# Side-chain replacements in a minibinder against a Methanosphaera restriction endonuclease subunit S

Target sequence: MTYKKLSEVADIYTGIRTPRYMSDESQNTEKIISNKIADNKLHYETIKVDDNIDKKYYSKKDDIIIHLLNTTQIHMLTEENILIPFNYAIIRPKNVNAQYIYHILKSNQFNHVKKRINEGTQLKVLKVSHLKDIKIKIISPESQEKYGHLLNLVDKHIQTKEKQLKTEYEYKNELIYELLGEKYVRL

Starting minibinder, 65 residues: MKISKELRAMIEKALKAFKDGDPDAYDLLKKAFIAMQKNDEDDEDFQSVMIKIQFMIQVVEERRR

Predicted starting complex, target first:
Amino acid sequence: MTYKKLSEVADIYTGIRTPRYMSDESQNTEKIISNKIADNKLHYETIKVDDNIDKKYYSKKDDIIIHLLNTTQIHMLTEENILIPFNYAIIRPKNVNAQYIYHILKSNQFNHVKKRINEGTQLKVLKVSHLKDIKIKIISPESQEKYGHLLNLVDKHIQTKEKQLKTEYEYKNELIYELLGEKYVRL
Amino acid sequence: MKISKELRAMIEKALKAFKDGDPDAYDLLKKAFIAMQKNDEDDEDFQSVMIKIQFMIQVVEERRR
Repeated sequence: MTYKKLSEVADIYTGIRTPRYMSDESQNTEKIISNKIADNKLHYETIKVDDNIDKKYYSKKDDIIIHLLNTTQIHMLTEENILIPFNYAIIRPKNVNAQYIYHILKSNQFNHVKKRINEGTQLKVLKVSHLKDIKIKIISPESQEKYGHLLNLVDKHIQTKEKQLKTEYEYKNELIYELLGEKYVRL
Repeated sequence: MKISKELRAMIEKALKAFKDGDPDAYDLLKKAFIAMQKNDEDDEDFQSVMIKIQFMIQVVEERRR
């Protein structure tokens, strides 16, 4: 095992600035990730563009994106050919397991390093140059696949528990309404 | 970052308008944002300002709901 810079195991760059490519006269439409503030979910919109957009700005399977201002917004992409906007960094794995990298990027230790890079200001934009220099542990390809798969299963289990918890809160609120009626709080 | 005097003035005016709560802040921020996105400057400080302005636009939009 060894430590490598993230840039040694992935291509890393910012997404596209769309206004130079947009044309109301174009017949070509492209799907792009929206800049809308979201509940940890990606949103999409459609734009009309020329056909001259560099292919690197379109999503590929197993791309990982991180929002450069809200850096807890980290997504692994499964859909291809979606434009990724400039407020995200694209992390495109090379010769490493994408699931393994994804879970490291979401880890507490990685979050701690991101915070250290941006200490001292209220609005901190993560710079791609700093992201490139963060070192991560690289293990055997076989272990990367095994651990990536295991962590995916753990995530699915966590999601199930979160859904169950949400249902319990909904039940509690319904019970309060049933016990006390519609108007039990007033201004 | 290396930008024209005109673009710099536009950015500074938009940021001041936002800080001061100027009713024109939304339009000034959007104008600066579009101009910045069309600019060829790829410096990371320029990029950071552009992302901050996008956030400020979203803040103003949320206040109007």

The target is restriction endonuclease subunit S from Methanosphaera, or possibly one domain of it. The site consists mostly of loops, which present target Arg17, Asn35, Leu68, Leu69, Phe86, Asn87, Leu123, Val125 and Lys127. Target Thr14 lies in a strand, and Pro19, Arg20, Val128 and Ser129 lie in helices. The binder meets this surface with helix 2, helix 3 and the loop between them.

All structures and binding outcomes here are computed, not measured. Each mutant is made from and compared with the baseline, the best design up to that point. Replacements always refer to binder residues.

## 1. p.Gln54Glu

Gln54, in helix 3, hydrogen-bonds to target Asn35 and Asn87 and packs against both and Phe86. The mutant is annotated as affinity-preserving in the prediction. Glu54 keeps the hydrogen bonds, though not the packing on Asn87, and binder Gln58 gains a bond to the target Ile37 backbone. Glutamate has nearly the shape of glutamine and can also accept hydrogen bonds, which probably explains the tolerance.

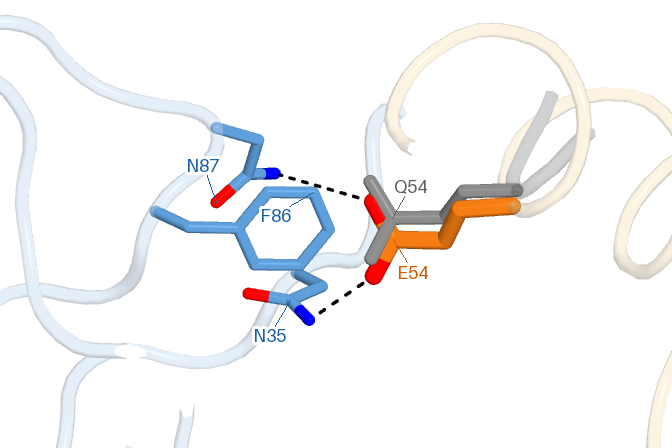
Close-up of p.Gln54Glu with target Asn35, Phe86 and Asn87, showing the old side chain in gray, the new one in orange and target residues in blue. Dashes in these pictures mark polar contacts in a single prediction; only those that persist from model to model count as bonds in the text.

## 2. p.Glu41Gln

Glu41, in the binder's loop, hydrogen-bonds through its backbone to target Arg17. The replacement leads to predicted affinity parity. Gln41 makes the same bond, as expected for a contact that does not use the side chain.

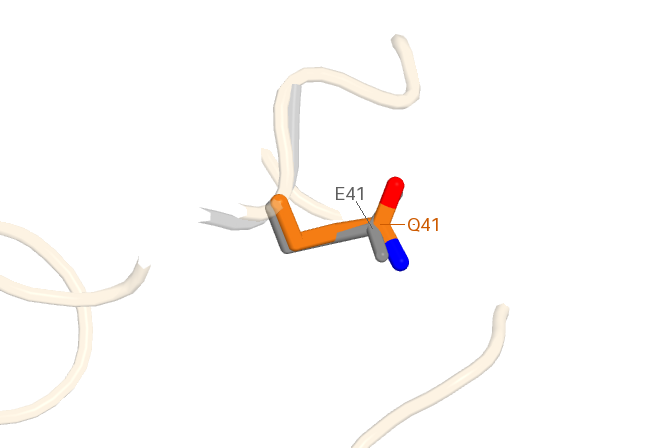
Close-up of p.Glu41Gln, with no target residue near enough to be drawn.

## 3. p.Lys38Glu

Lys38, in helix 2, rests against target Pro19. The p.Lys38Glu mutant is predicted to bind about as well as the baseline. Glu38 only grazes Pro19 and Arg20, and binder Gln37 loses contact with target Phe86. Tolerance of a charge reversal suggests that this position is peripheral.

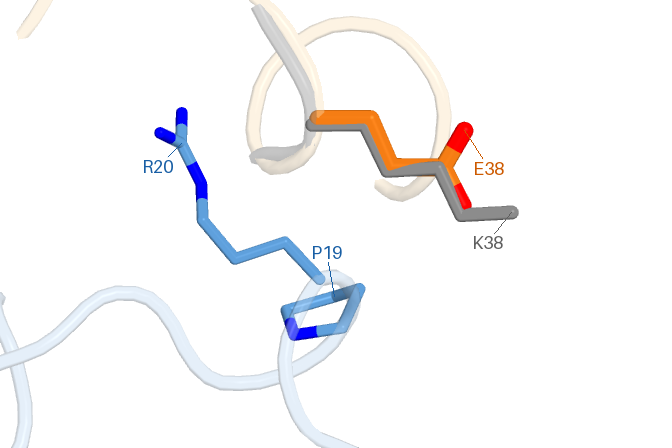
Close-up of p.Lys38Glu with target Pro19 and Arg20.

## 4. p.Glu44Val and p.Gln54Phe

Glu44, in helix 3, packs on target Lys127 and Ser129 and hydrogen-bonds to the Ser129 side chain and the Val128 and Ser129 backbone. Gln54 bonds to target Asn35 and Asn87. The computed effect on binding is a large reduction. The mutant cannot be placed reliably on the target, so its contacts are unknown. Both replacements remove hydrogen-bonding groups, and either could be responsible.

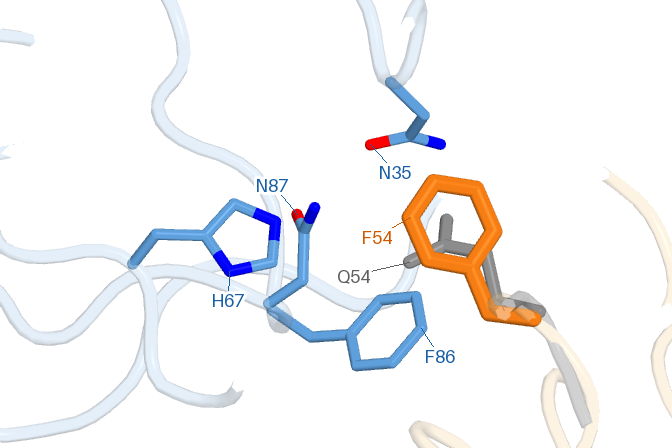
Close-up of p.Gln54Phe, laid onto the earlier design's pose, with target Asn35, His67, Phe86 and Asn87.

## 5. p.Gln54Arg

Arginine replaces the glutamine that bonds to target Asn35 and Asn87. This mutant is expected to be about as effective a binder as the baseline. Arg54 packs on Asn35 and Phe86 without either hydrogen bond. Elsewhere, binder Phe33 and Met36 gain contacts while Gln37, Lys38 and Phe46 lose some. The hydrogen bonds at position 54 thus seem dispensable, and either charge is tolerated.

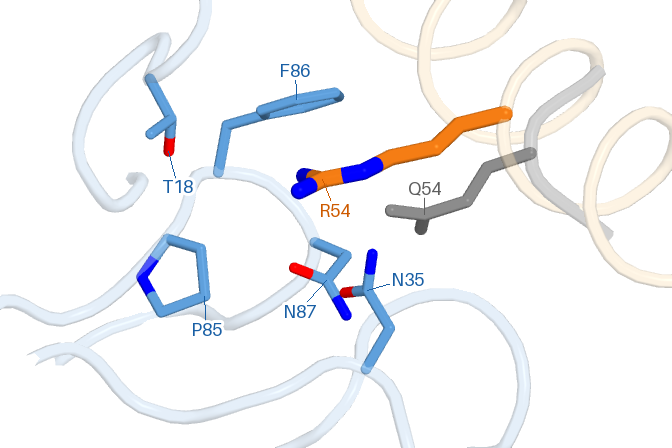
Close-up of p.Gln54Arg with target Thr18, Asn35, Pro85, Phe86 and Asn87.

## 6. p.Glu44Gln and p.Met50His

Glu44 bonds to target Val128 and Ser129, and Met50, also in helix 3, packs on target Arg17 and Phe86. The prediction marks the pair as strongly affinity-lowering. No trustworthy pose emerges. Loss of the carboxylate and exchange of a flexible hydrophobic chain for a polar ring are both plausible causes, which this mutant cannot separate.

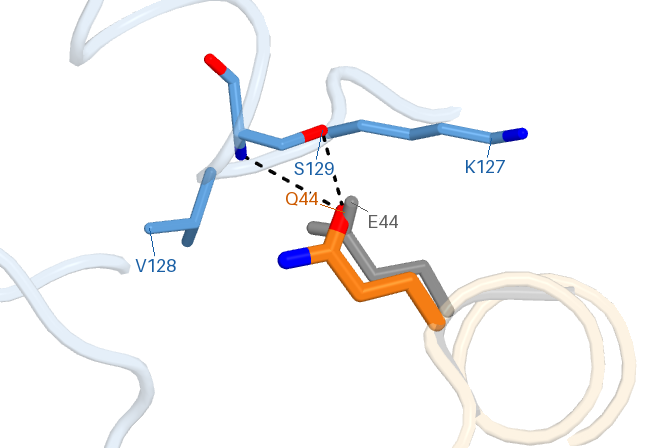
Close-up of p.Glu44Gln with target Lys127, Val128 and Ser129.

## 7. p.Asp45Ser

Asp45, in helix 3, forms a salt bridge with target Lys127. The replacement gives computed affinity parity. Ser45 is uncharged and scarcely reaches the lysine. The bridge apparently adds little, as is common for ion pairs that compete with water.

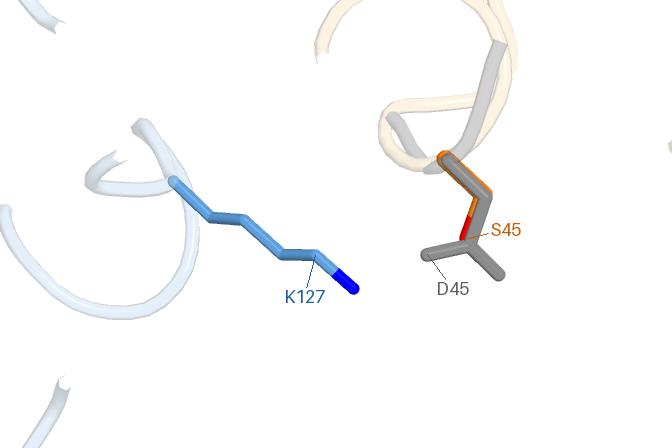
Close-up of p.Asp45Ser with target Lys127.

## 8. p.Glu41Gln and p.Glu44Gln

Glu41 contacts target Arg17 through its backbone, while Glu44 engages target Lys127, Val128 and Ser129. The double mutant is predicted to bind worse, and its placement is uncertain. Because p.Glu41Gln alone is neutral, p.Glu44Gln is the likely cause. An amide is probably a poorer acceptor than a carboxylate for the target's backbone NH groups and serine hydroxyl.

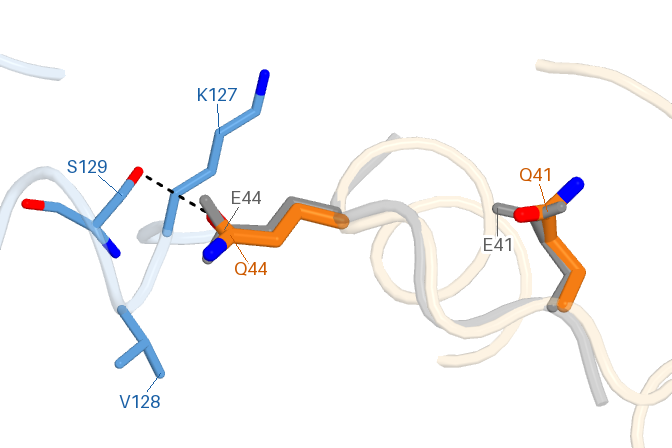
Close-up of p.Glu44Gln and p.Glu41Gln with target Lys127, Val128 and Ser129.

## 9. p.Glu44Asp and p.Gln54Glu

This pair alters the residue bonded to target Val128 and Ser129 and the one bonded to target Asn35 and Asn87. Its modelled effect on binding is neutral. Asp44 loses the Val128 bond but still bonds to Ser129 and packs on Lys127, and Glu54 behaves as in mutant 1. In this setting, a shorter side chain at 44 seems sufficient if it keeps the carboxylate.

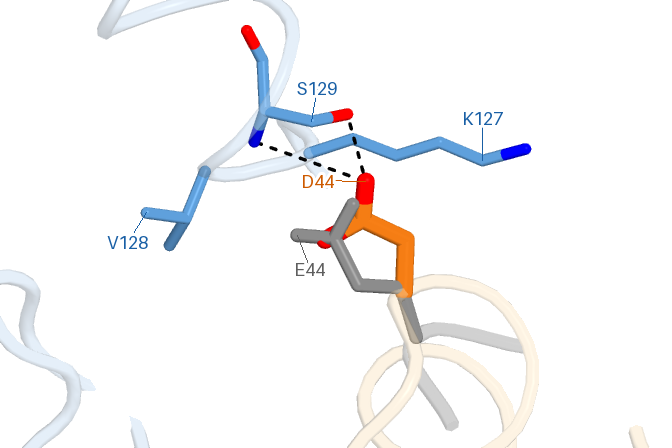
Close-up of p.Glu44Asp with target Lys127, Val128 and Ser129.

## 10. p.Phe55His

Phe55, in helix 3, packs on target Leu69 and Leu123. The mutant is predicted to be a far stronger binder and becomes the baseline. His55 packs only on Leu69, and binder Phe46 loses contact with target Arg17. These contacts do not explain the gain, although a smaller, more polar ring may fit this part of the site more easily.

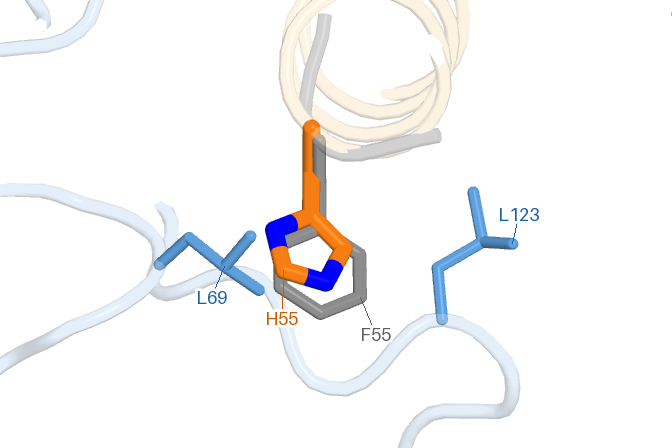
Close-up of p.Phe55His with target Leu69 and Leu123.

## 11. p.Ile34Tyr and p.Met36Trp

In helix 2, Ile34 lightly brushes target Pro19, and Met36 does the same to target Arg17. The pair is annotated as sharply lowering predicted affinity. Tyr34 packs on Pro19 and Trp36 on Arg17 and Phe86, and binder Asp42, Gln47 and Val49 gain contacts. Binder Met50, however, loses both Arg17 and Phe86. The added bulk may displace a better-fitting residue, but neither replacement is tested alone.

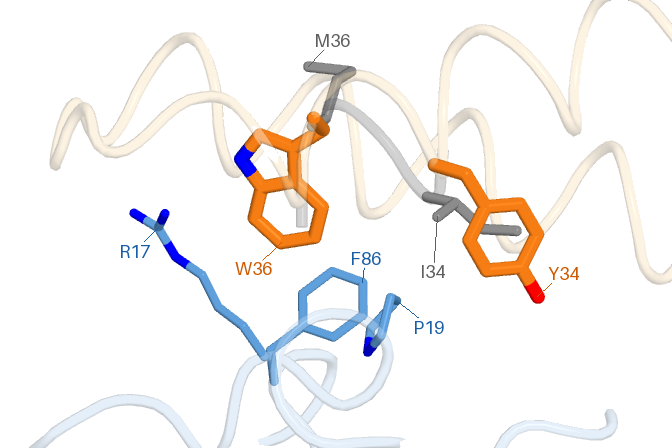
Close-up of p.Met36Trp and p.Ile34Tyr with target Arg17, Pro19 and Phe86.

## 12. p.Phe33Trp

Phe33, in helix 2, packs on target Phe86. The replacement yields a predicted affinity gain and joins His55 in the baseline. Trp33 reaches both Phe86 and Pro19, so the larger indole probably helps by spanning the two rings. Binder Lys38 leaves Pro19, and Met36 gains a backbone bond to target Arg17. Binder Val49 now packs on target Leu123, while Lys52 switches from packing on that leucine to bonding with its backbone.

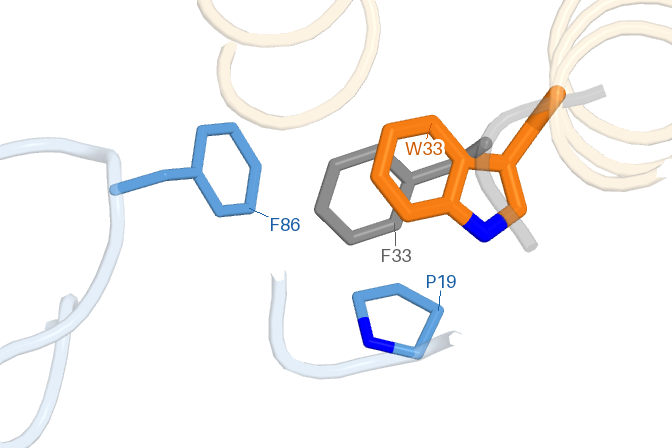
Close-up of p.Phe33Trp with target Pro19 and Phe86.

## 13. p.Glu41Gln

Glu41 still bonds through its backbone to target Arg17 in the baseline carrying Trp33 and His55. The p.Glu41Gln mutant is computed to bind about equally well. The bond persists, again suggesting that the charge here matters little.

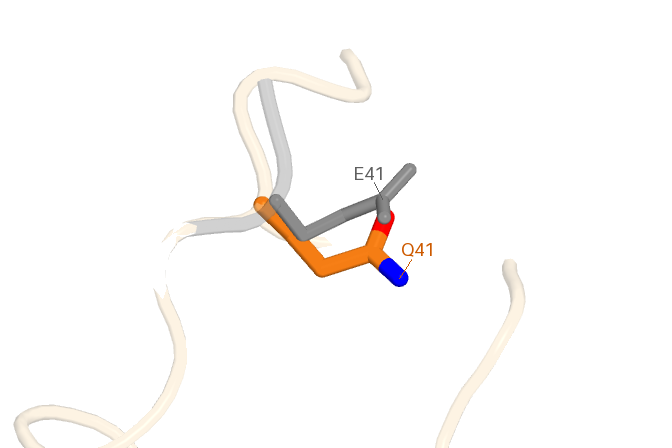
Close-up of p.Glu41Gln, with no target residue within drawing range.

## 14. p.Asp40Pro

Asp40, in the loop, forms a salt bridge with target Arg20 in the current baseline. The predicted effect of proline on binding is neutral. Pro40 trades the bridge for a backbone hydrogen bond to the same arginine. The loop appears to accept the rigid residue, and the new bond may offset the lost charge.

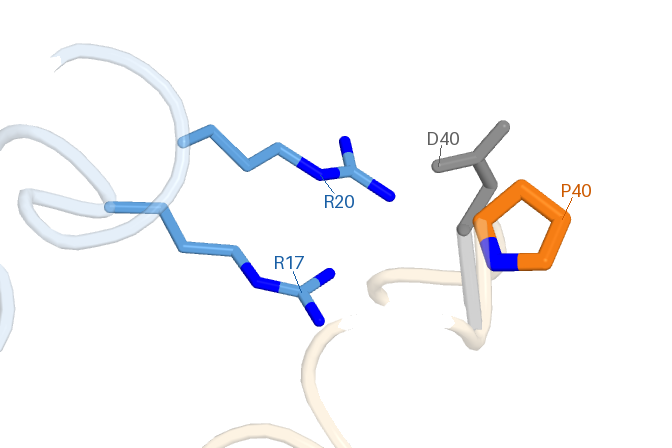
Close-up of p.Asp40Pro with target Arg17 and Arg20.

## 15. p.Gln37Asn and p.Glu44Asp

Gln37, in helix 2, packs on target Pro19, and Glu44 bonds to target Val128 and Ser129. With both side chains shortened, the mutant is expected to be a weaker binder. Asn37 still touches Pro19, Asp44 loses the Val128 bond, and binder Gln47 loses a hydrogen bond to target Thr14. Asp44 is tolerated in mutant 9, which casts suspicion on Asn37, a poorer helix former. The baseline differs, however, so the cause remains open.

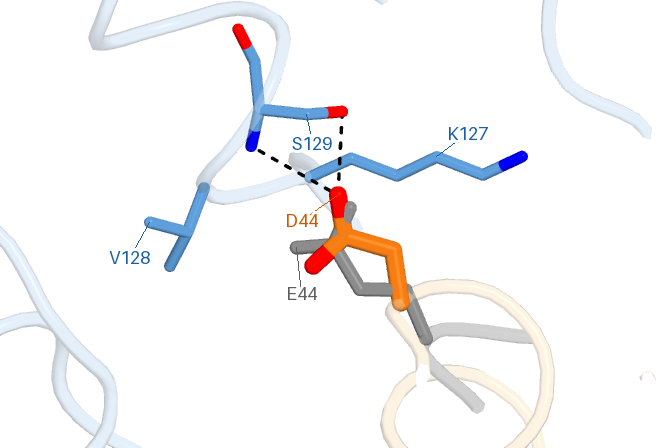
Close-up of p.Glu44Asp with target Lys127, Val128 and Ser129.

## 16. p.Met50Glu

Met50 lies against target Arg17 and Phe86. The model classes the replacement as strongly affinity-lowering. Glu50 forms salt bridges with target Arg17 and Arg20 and still touches Phe86, while binder Lys52 loses its bond to target Leu123. The bridges probably fail to repay the cost of stripping water from a carboxylate beside an aromatic ring. A preference for a nonpolar residue here also fits mutant 6.

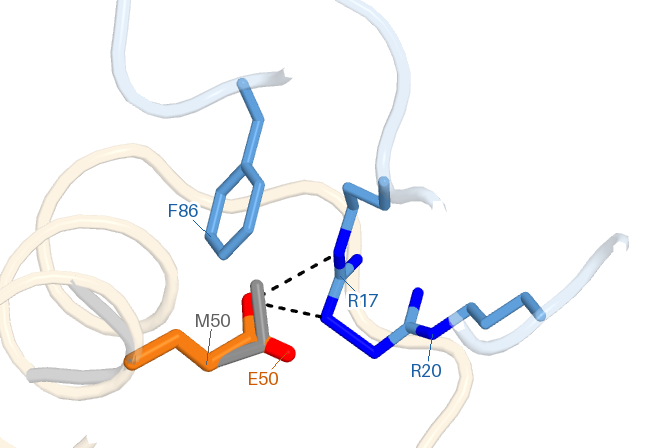
Close-up of p.Met50Glu with target Arg17, Arg20 and Phe86.

## 17. p.Ile51Phe

Ile51, in helix 3, sits among target Leu68, Phe86, Asn87 and Val125. The replacement brings a large predicted affinity loss. The model finds no dependable binding arrangement. A phenyl ring is probably too large for the space that isoleucine fills.

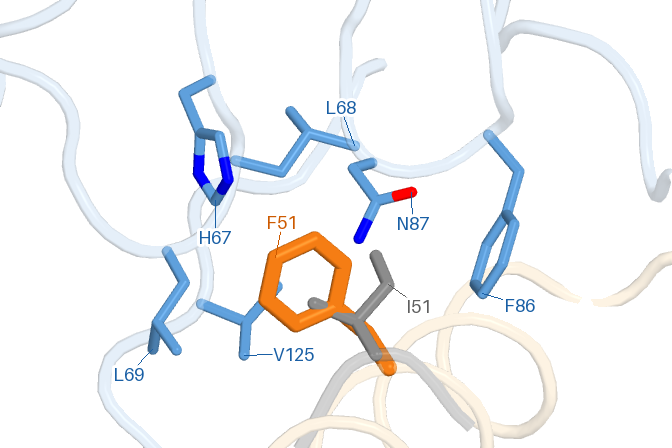
Close-up of p.Ile51Phe with target His67, Leu68, Leu69, Phe86, Asn87 and Val125.

## 18. p.Asn39Gln and p.Gln47Tyr

Asn39, in the loop, bonds through its backbone to target Arg17, and Gln47, in helix 3, hydrogen-bonds to target Thr14. The double mutant is predicted to bind better, and both replacements enter the baseline. Gln39 keeps the backbone bond, Tyr47 packs on Thr14, Arg17 and Phe86, and binder Ile51 gains contact with target Leu69. An aromatic ring suits arginine and phenylalanine neighbours, but the contribution of Tyr47 is not isolated.

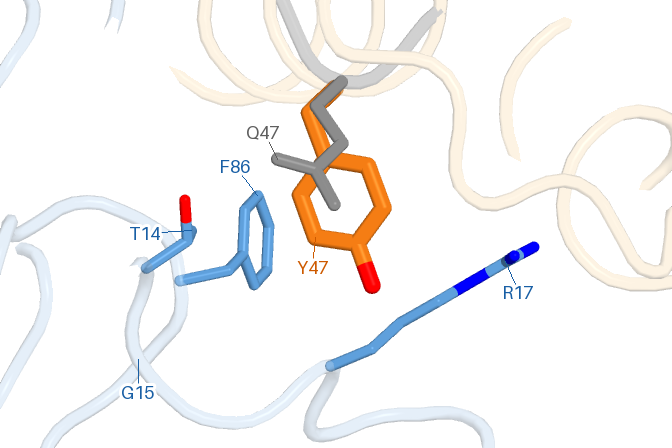
Close-up of p.Gln47Tyr with target Thr14, Gly15, Arg17 and Phe86.

## Final design and target preferences

The best design is mutant 18: MKISKELRAMIEKALKAFKDGDPDAYDLLKKAWIAMQKQDEDDEDFYSVMIKIQHMIQVVEERRR

It carries p.Phe33Trp, p.Asn39Gln, p.Gln47Tyr and p.Phe55His. Its interface is modelled with confidence, and its predicted binding is far better than that of the starting design.

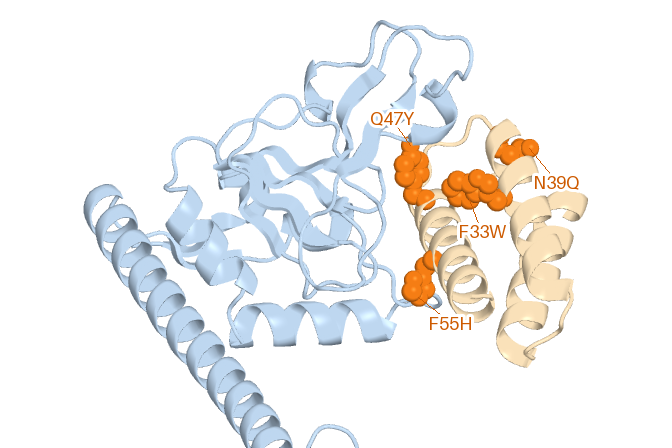
The final complex, with the target in pale blue, the binder in pale orange and side chains that differ from the start as orange spheres.

The predictions favor close, largely nonpolar packing around target Phe86. Binder Trp33 spans Phe86 and Pro19, Met50 covers Phe86 and Arg17, and Ile51 fits among Phe86, Leu68, Leu69, Asn87 and Val125. Tyr47, favored together with Gln39, extends this packing to Thr14. Beside target Leu69, histidine is strongly preferred to phenylalanine at binder position 55. The main polar requirement appears to be a carboxylate at 44, facing target Val128 and Ser129, with glutamate the safer choice.

Binder positions 38, 40, 41, 45 and 54 tolerate the single replacements tested, including those that remove salt bridges. The predictions disfavor glutamate at 50, phenylalanine at 51, paired bulky aromatics at 34 and 36, joint shortening at 37 and 44, and every combination tested that removes the charge at 44.